Q: The target is a putative conserved secreted protein from an unclassified Synechococcus, possibly just one domain of it: MKLFNFLSASAVVGAALFTSSSVEARPHLYTGVFGYSGNLEECIGGAKTLLKTNGFNKSLEVDKKERMAYVTAYHENEYMVVEIGCDQKLGVTYLAVSGLDNDTTYKIYSKLYGSEW

The starting nanobody is: QVQLVESGGGSVQAGGSLRLSCAASGSTDSLKLMAWFRQAPGKGREGVAVISSKTYYADAVKGRFTISQDNAKNTLYLQMNSLKPEDTAMYYCAASPLKLIGIKNILENWFAYWGQGTQVTVSS

A model of the two together, with the target as the first chain:
Amino acid sequence: MKLFNFLSASAVVGAALFTSSSVEARPHLYTGVFGYSGNLEECIGGAKTLLKTNGFNKSLEVDKKERMAYVTAYHENEYMVVEIGCDQKLGVTYLAVSGLDNDTTYKIYSKLYGSEW
Amino acid sequence: QVQLVESGGGSVQAGGSLRLSCAASGSTDSLKLMAWFRQAPGKGREGVAVISSKTYYADAVKGRFTISQDNAKNTLYLQMNSLKPEDTAMYYCAASPLKLIGIKNILENWFAYWGQGTQVTVSS
């Protein structure tokens, strides 16, 4: 029995190197600015509560300066980041929401834009 | 561009009333916030009342002054009752496209558009 057809071992080494084009992730960004004359701690506290209530609990950070603060977090379920800034000197607060899916990002931005903190 | 023109100022005796008006013209559809400010001689300009989705009043005028607006006429009003000599000032109308979400006091830098003012004088 000589079925050593080892000559039939055509290893088609398909090194099909898929040359993938790099896909640029182009996040969407929505921003708003609002009048706010509450104190800095009230702005920070309200911002943290709003973000947590809306699913922005991941890597939540507060960066506090003398008269300014930045509250930043990532969404738990979506590819999105939010920042709420508090500027006590100018009496303003701002909202920035960025994400990879435009419809989801705009929907959440619109909800936060219509909120108070 | 937005133009604001105040009217209704004048002289009254203490305890009297006045009604100020502010006519807004131009690109008024973008406005979110309107207010009255006042400046007494030798003092800084201070916020009196602001209207957006809600109203807010400086403590010194709460219960005596009422801010209101007529959206159809683009007109802002300040009804001033129980006037005191301390209410003597130049009164300014102000407007802004800025949305207001938190207020502890009325800040001048929120406002992009200003009227020329109308004088209110309250004598003892």

How does it sit?

A: It meets the target through CDR3, which runs along the target's V33 to G38, a strand and the loop after it. The binder's K99 and I101 form backbone hydrogen bonds with G35, while G102, K104 and N105 bond to S37. Other contacts reach the target's L90, G91, T93, Y113 and W117. Numbering is sequential along each chain, with no antibody scheme. All structures and outcomes here are computed, and none has been checked by experiment.

Q: Each mutant is compared with the parent, the best design so far. What does L98F do in the binder's CDR3, where leucine rests on the target's V33, F34 and G35?

A: It is predicted to weaken binding. Phenylalanine only grazes V33, which suggests that its rigid ring fits this part of the strand less well.

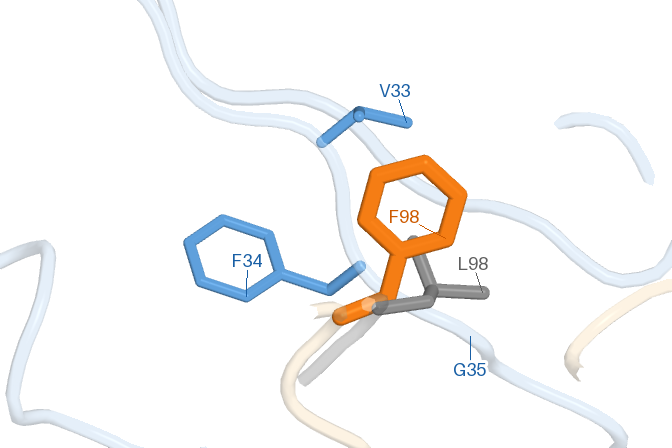
L98F beside the target's V33, F34 and G35, with the old side chain gray, the new one orange and target residues blue. Here and below, any dashes link polar atoms that lie close in one sampled model; a bond that most other predictions lack is treated as absent in the text.

Q: And W110N? The binder's tryptophan covers the target's G35, Y36 and S37 and hydrogen-bonds to the G91 backbone.

A: Predicted affinity falls sharply. Asparagine keeps the bond but loses the packing, and contacts shift elsewhere in CDR3. Glycine leaves the target's backbone exposed, and a broad ring probably covers it as a small amide cannot.

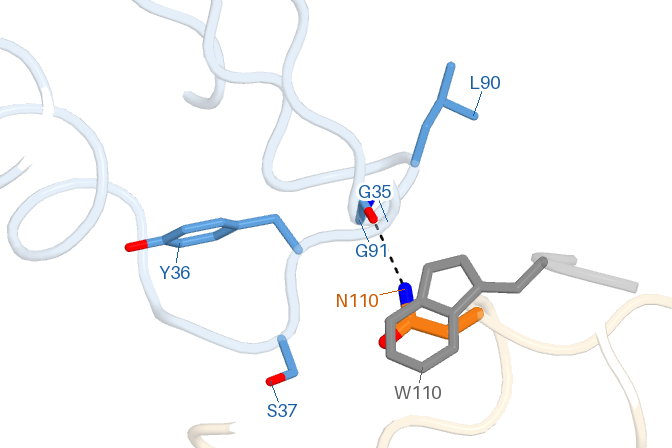
W110N with the target's G35, Y36, S37, L90 and G91.

Q: The binder's N109 hydrogen-bonds to the backbone of the target's L90. What happens with N109I?

A: This mutant scores far below the parent. It has no reliable predicted placement on the target, so its contacts cannot be read. A branched, nonpolar side chain may be ill suited to this spot.

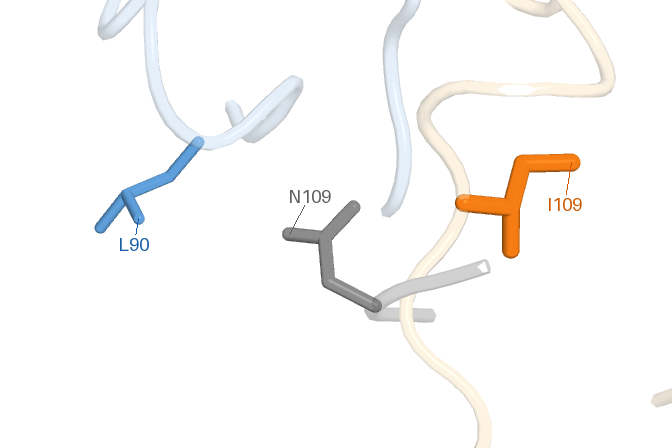
N109I, overlaid on the parent's pose, near the target's L90.

Q: What about L100Q, at a CDR3 leucine lying against the target's G35?

A: The substitution is expected to hurt. Glutamine still lies on G35, but I101 trades its T93 contact for E116, and both the G102 bond and the L107 contact with S37 disappear. A polar side chain here may unsettle the loop.

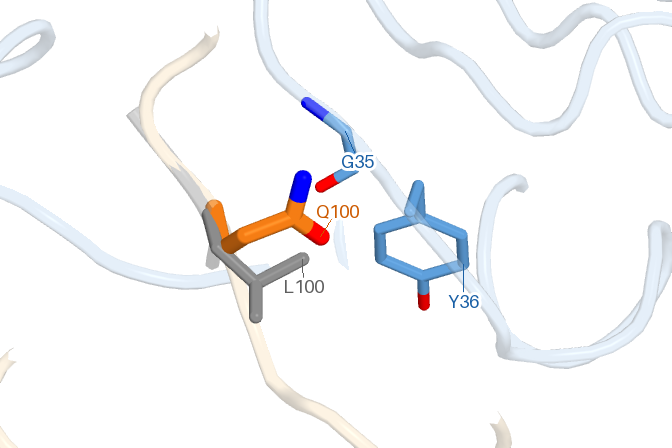
L100Q next to the target's G35 and Y36.

Q: The binder's L107 leans on the target's S37. How does L107V fare?

A: It scores level with the parent, which is retained. Valine just brushes S37 and L90, and N109 loses its bond to L90. Neither that bond nor the leucine's packing appears essential.

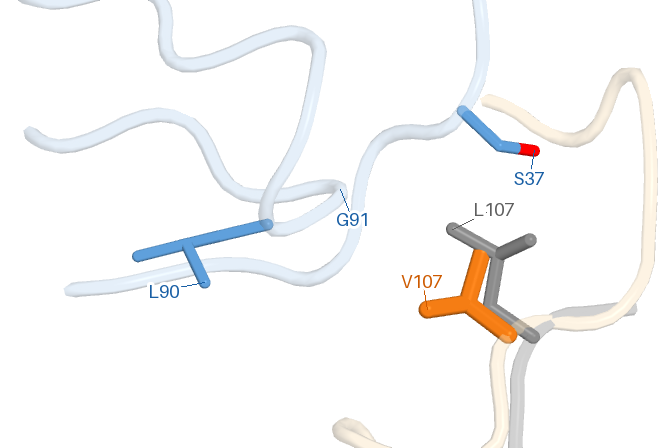
L107V near the target's S37, L90 and G91.

Q: What of L100I with I103V? In CDR3, L100 sits on the target's G35, and I103 hardly reaches S37.

A: The pair is predicted to strengthen binding, and this mutant becomes the parent. Both positions keep their contacts, while the target's E116 gains a salt bridge with the binder's K54 and packing from I101. The loop may settle differently, but neither substitution can be credited alone.

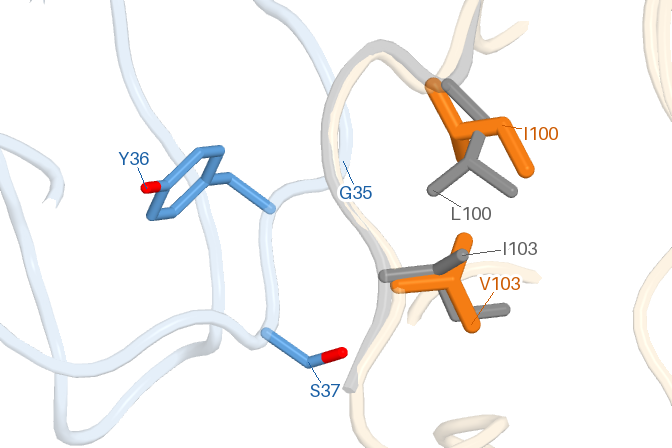
L100I and I103V with the target's G35, Y36 and S37.

Q: Suppose the binder's L107, still against the target's S37, is changed by L107F.

A: Predicted affinity drops, even though phenylalanine packs against L90 and G91 as well as S37. The added contacts don't explain the loss; perhaps a rigid ring is awkward between these target segments.

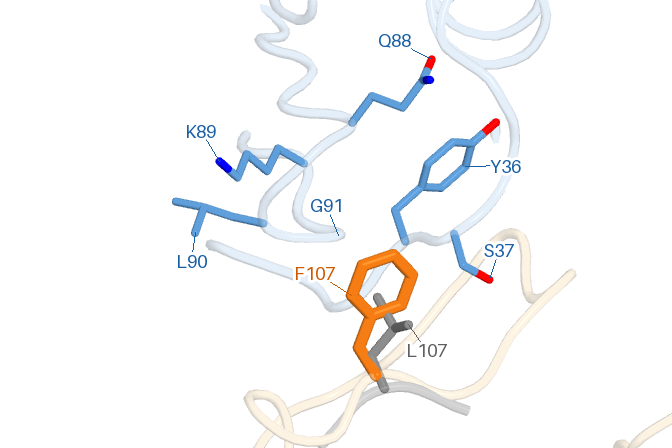
L107F among the target's Y36, S37, Q88, K89, L90 and G91.

Q: And V103Y, where the binder's valine has only glancing contact with the target's S37?

A: The mutant is predicted to bind more weakly. Tyrosine also just skims S37, so its bulk brings no new packing. The contacts offer no clear cause for the decline.

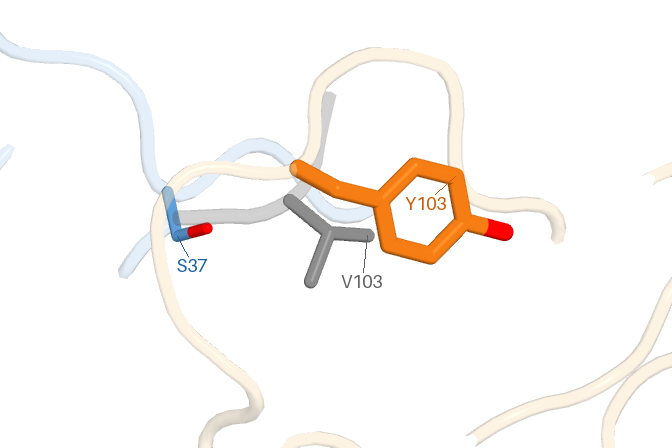
V103Y beside the target's S37.

Q: K32, in the binder's CDR1, has no stable contact with the target. What does K32R do?

A: Predicted affinity is essentially unchanged, and lysine stays. Arginine keeps the positive charge and only grazes the target's Y113, apparently too little to matter.

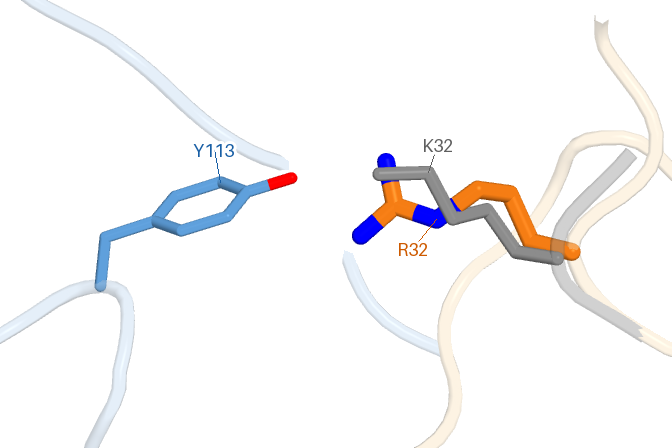
K32R near the target's Y113.

Q: How about I100H, replacing the binder's isoleucine over the target's G35?

A: It is expected to hurt badly. Histidine still rests on G35, so the contacts alone don't explain it. Taken with glutamine, it suggests that this position prefers an aliphatic side chain to a polar one.

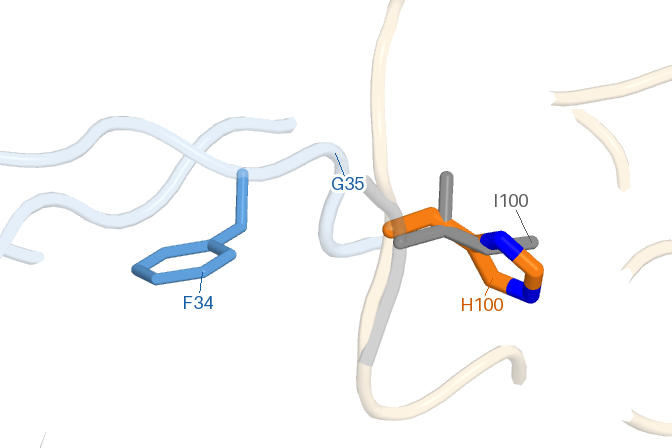
I100H against the target's F34 and G35.

Q: What if L107R puts a charge where the binder's leucine meets the target's S37?

A: It scores about the same as the parent, so leucine remains. Arginine keeps the S37 contact and hydrogen-bonds to the backbones of Q88 and K89. Such bonds may only repay the cost of shedding water and restraining a flexible side chain.

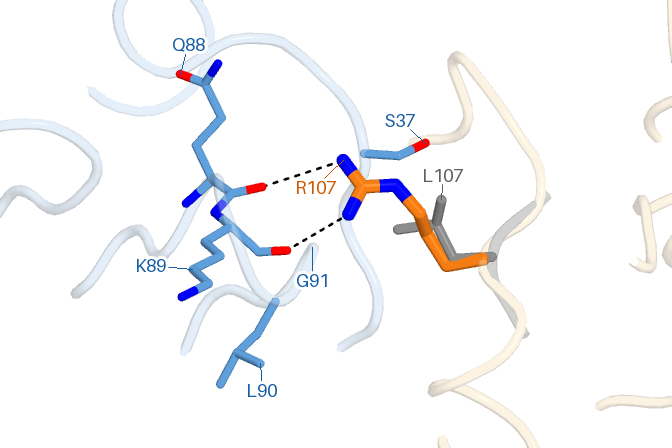
L107R with the target's S37, Q88, K89, L90 and G91.

Q: The binder's L33, in CDR1, makes no lasting target contact. What comes of L33A?

A: This mutant is predicted to bind more tightly and takes over as parent. Alanine makes no lasting contact either, but S53 in CDR2 gains a hydrogen bond to the target's E116. The effect seems indirect: less bulk may let the neighboring loops move into place.

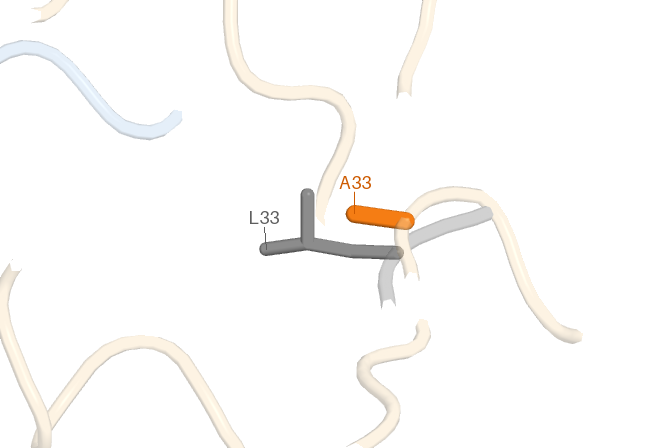
L33A, with no target residue close enough to be drawn.

Q: And I101W? The binder's isoleucine nestles among the target's F34, Y36, T93, E116 and W117, and its backbone bonds to G35.

A: Predicted affinity rises, and the substitution is carried forward. Tryptophan keeps those contacts and adds a hydrogen bond to the W117 backbone, while G102 gains a backbone bond with G38. The K54 salt bridge and L98's contact with G35 are lost. The large indole probably fills this aromatic-rich pocket better, and its ring NH offers a hydrogen-bond donor that isoleucine's side chain lacks.

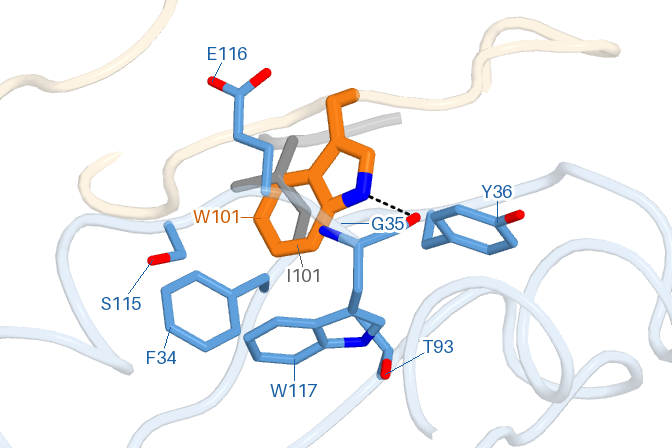
I101W among the target's F34, G35, Y36, T93, E116 and W117.

Q: The binder's G102 makes backbone hydrogen bonds with the target's S37 and G38. What does G102F do?

A: It is predicted to weaken binding greatly. Phenylalanine packs on Y36 and G38, but the backbone now bonds with G35 and S37, and W101 loses its bond to W117. Glycine's small size and flexibility probably allow a close fit that a ring distorts.

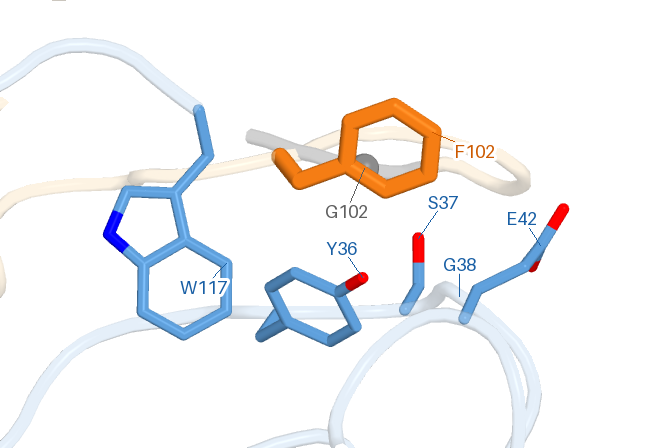
G102F near the target's Y36, S37, G38, E42 and W117.

Q: What about N105F with N109S? The binder's N105 bonds through its backbone to the target's S37, and N109 bonds to the L90 backbone.

A: Together they leave predicted affinity about where it was, and neither is kept. F105 preserves the S37 bond, which needs no particular side chain, while S109 only brushes L90. K99's bond to Y113 and L107's packing on S37 also go. Both substitutions may be tolerated, or their effects may cancel.

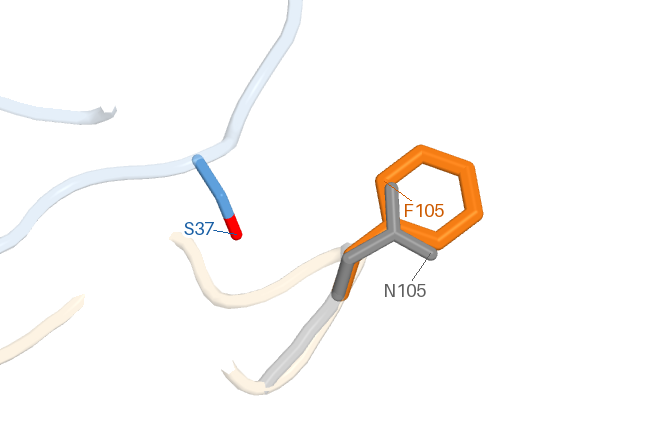
N105F beside the target's S37.

Q: And I100L with L107I, at the binder residues resting on the target's G35 and S37, respectively?

A: The mutant scores below the parent. Both contacts persist, but N109 loses its bond to L90, and K99 exchanges its Y113 bond for packing and a salt bridge with E116. The result fits a preference for isoleucine at 100, though L107I could equally be responsible.

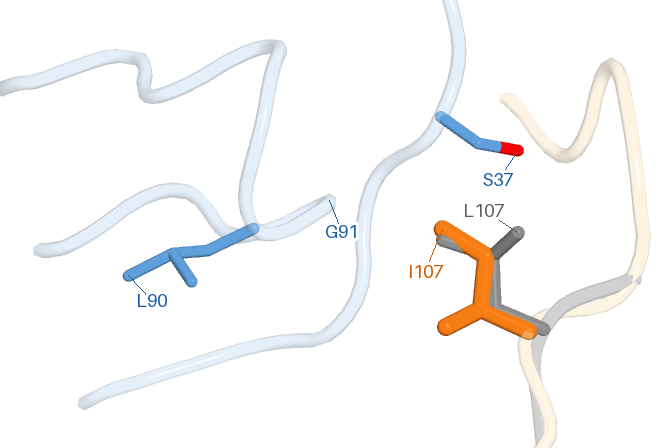
L107I with the target's S37, L90 and G91.

Q: In this parent, the binder's L98 packs against only V33 of the target. How does L98I fare?

A: There is no appreciable predicted change, so leucine stays. Isoleucine touches V33 and F34, and K99 again switches from its Y113 bond to E116. Either aliphatic shape seems to suit this spot better than phenylalanine.

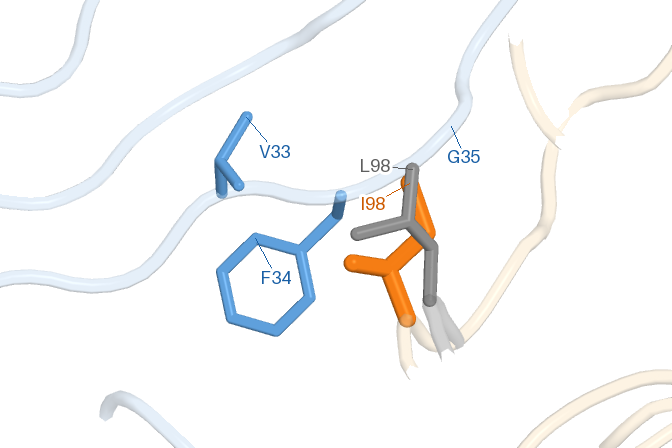
L98I along the target's V33, F34 and G35.

Q: What happens with W101S? The binder's tryptophan contacts the target's F34, Y36, T93, E116 and W117, with hydrogen bonds to the G35 and W117 backbones.

A: Predicted affinity falls steeply. Serine keeps the backbone bond to G35 and adds a side-chain bond there, but packs only on F34. G102 and K104 lose their contacts with G38. The K54 salt bridge returns, yet apparently cannot make up for a largely empty pocket.

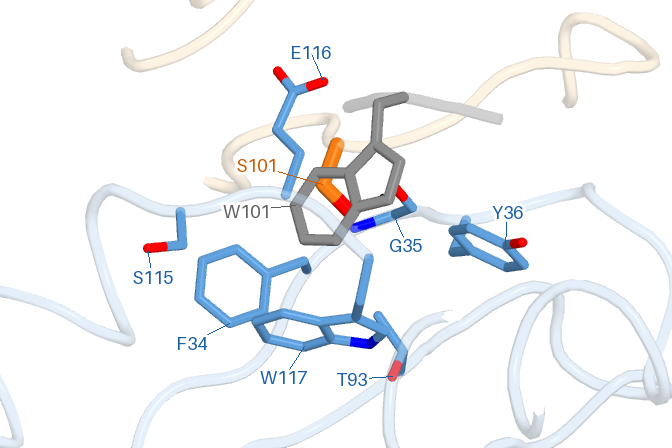
W101S among the target's F34, G35, Y36, T93, E116 and W117.

Q: Which design is best overall?

A: The one carrying L33A, L100I, I101W and I103V. It scores far above the starting design, and its interface is modelled with confidence: QVQLVESGGGSVQAGGSLRLSCAASGSTDSLKAMAWFRQAPGKGREGVAVISSKTYYADAVKGRFTISQDNAKNTLYLQMNSLKPEDTAMYYCAASPLKIWGVKNILENWFAYWGQGTQVTVSS

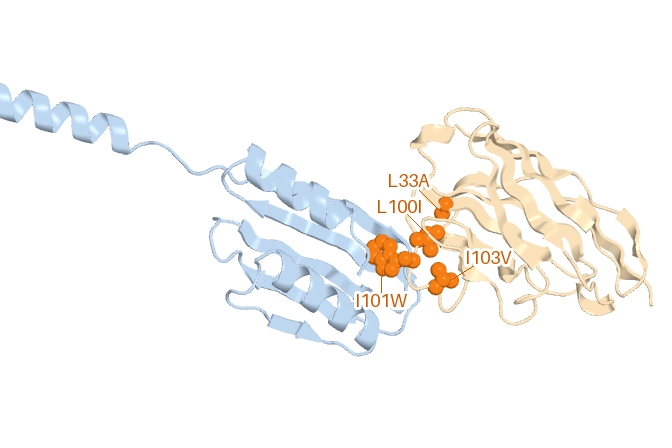
The final complex, with the target pale blue, the binder pale orange and side chains that differ from the start as orange spheres.

Q: What does this target want from a binder?

A: The predictions favor a CDR3 whose backbone hydrogen-bonds along the target's G35, S37 and G38, flanked by large aromatic side chains. Tryptophan at binder position 101 fills the pocket of F34, Y36, T93, E116 and W117, and tryptophan at 110 covers G35 to S37. They also favor glycine at 102, aliphatic residues at 98 and 100, and alanine over leucine at 33. Valine at 103 is supported only together with isoleucine at 100. In the final model, polar contacts complete the interface, including the binder's S53 with the target's E116 and K104 with E42.

Position 107 accepts leucine, valine or arginine about equally. The predictions argue against small polar residues at 101 or 110, glutamine or histidine at 100, isoleucine at 109, and the aromatic substitutions at 98, 102, 103 and 107. Extra contacts alone are no assurance of tighter predicted binding, especially when they disturb the fit along the target's backbone.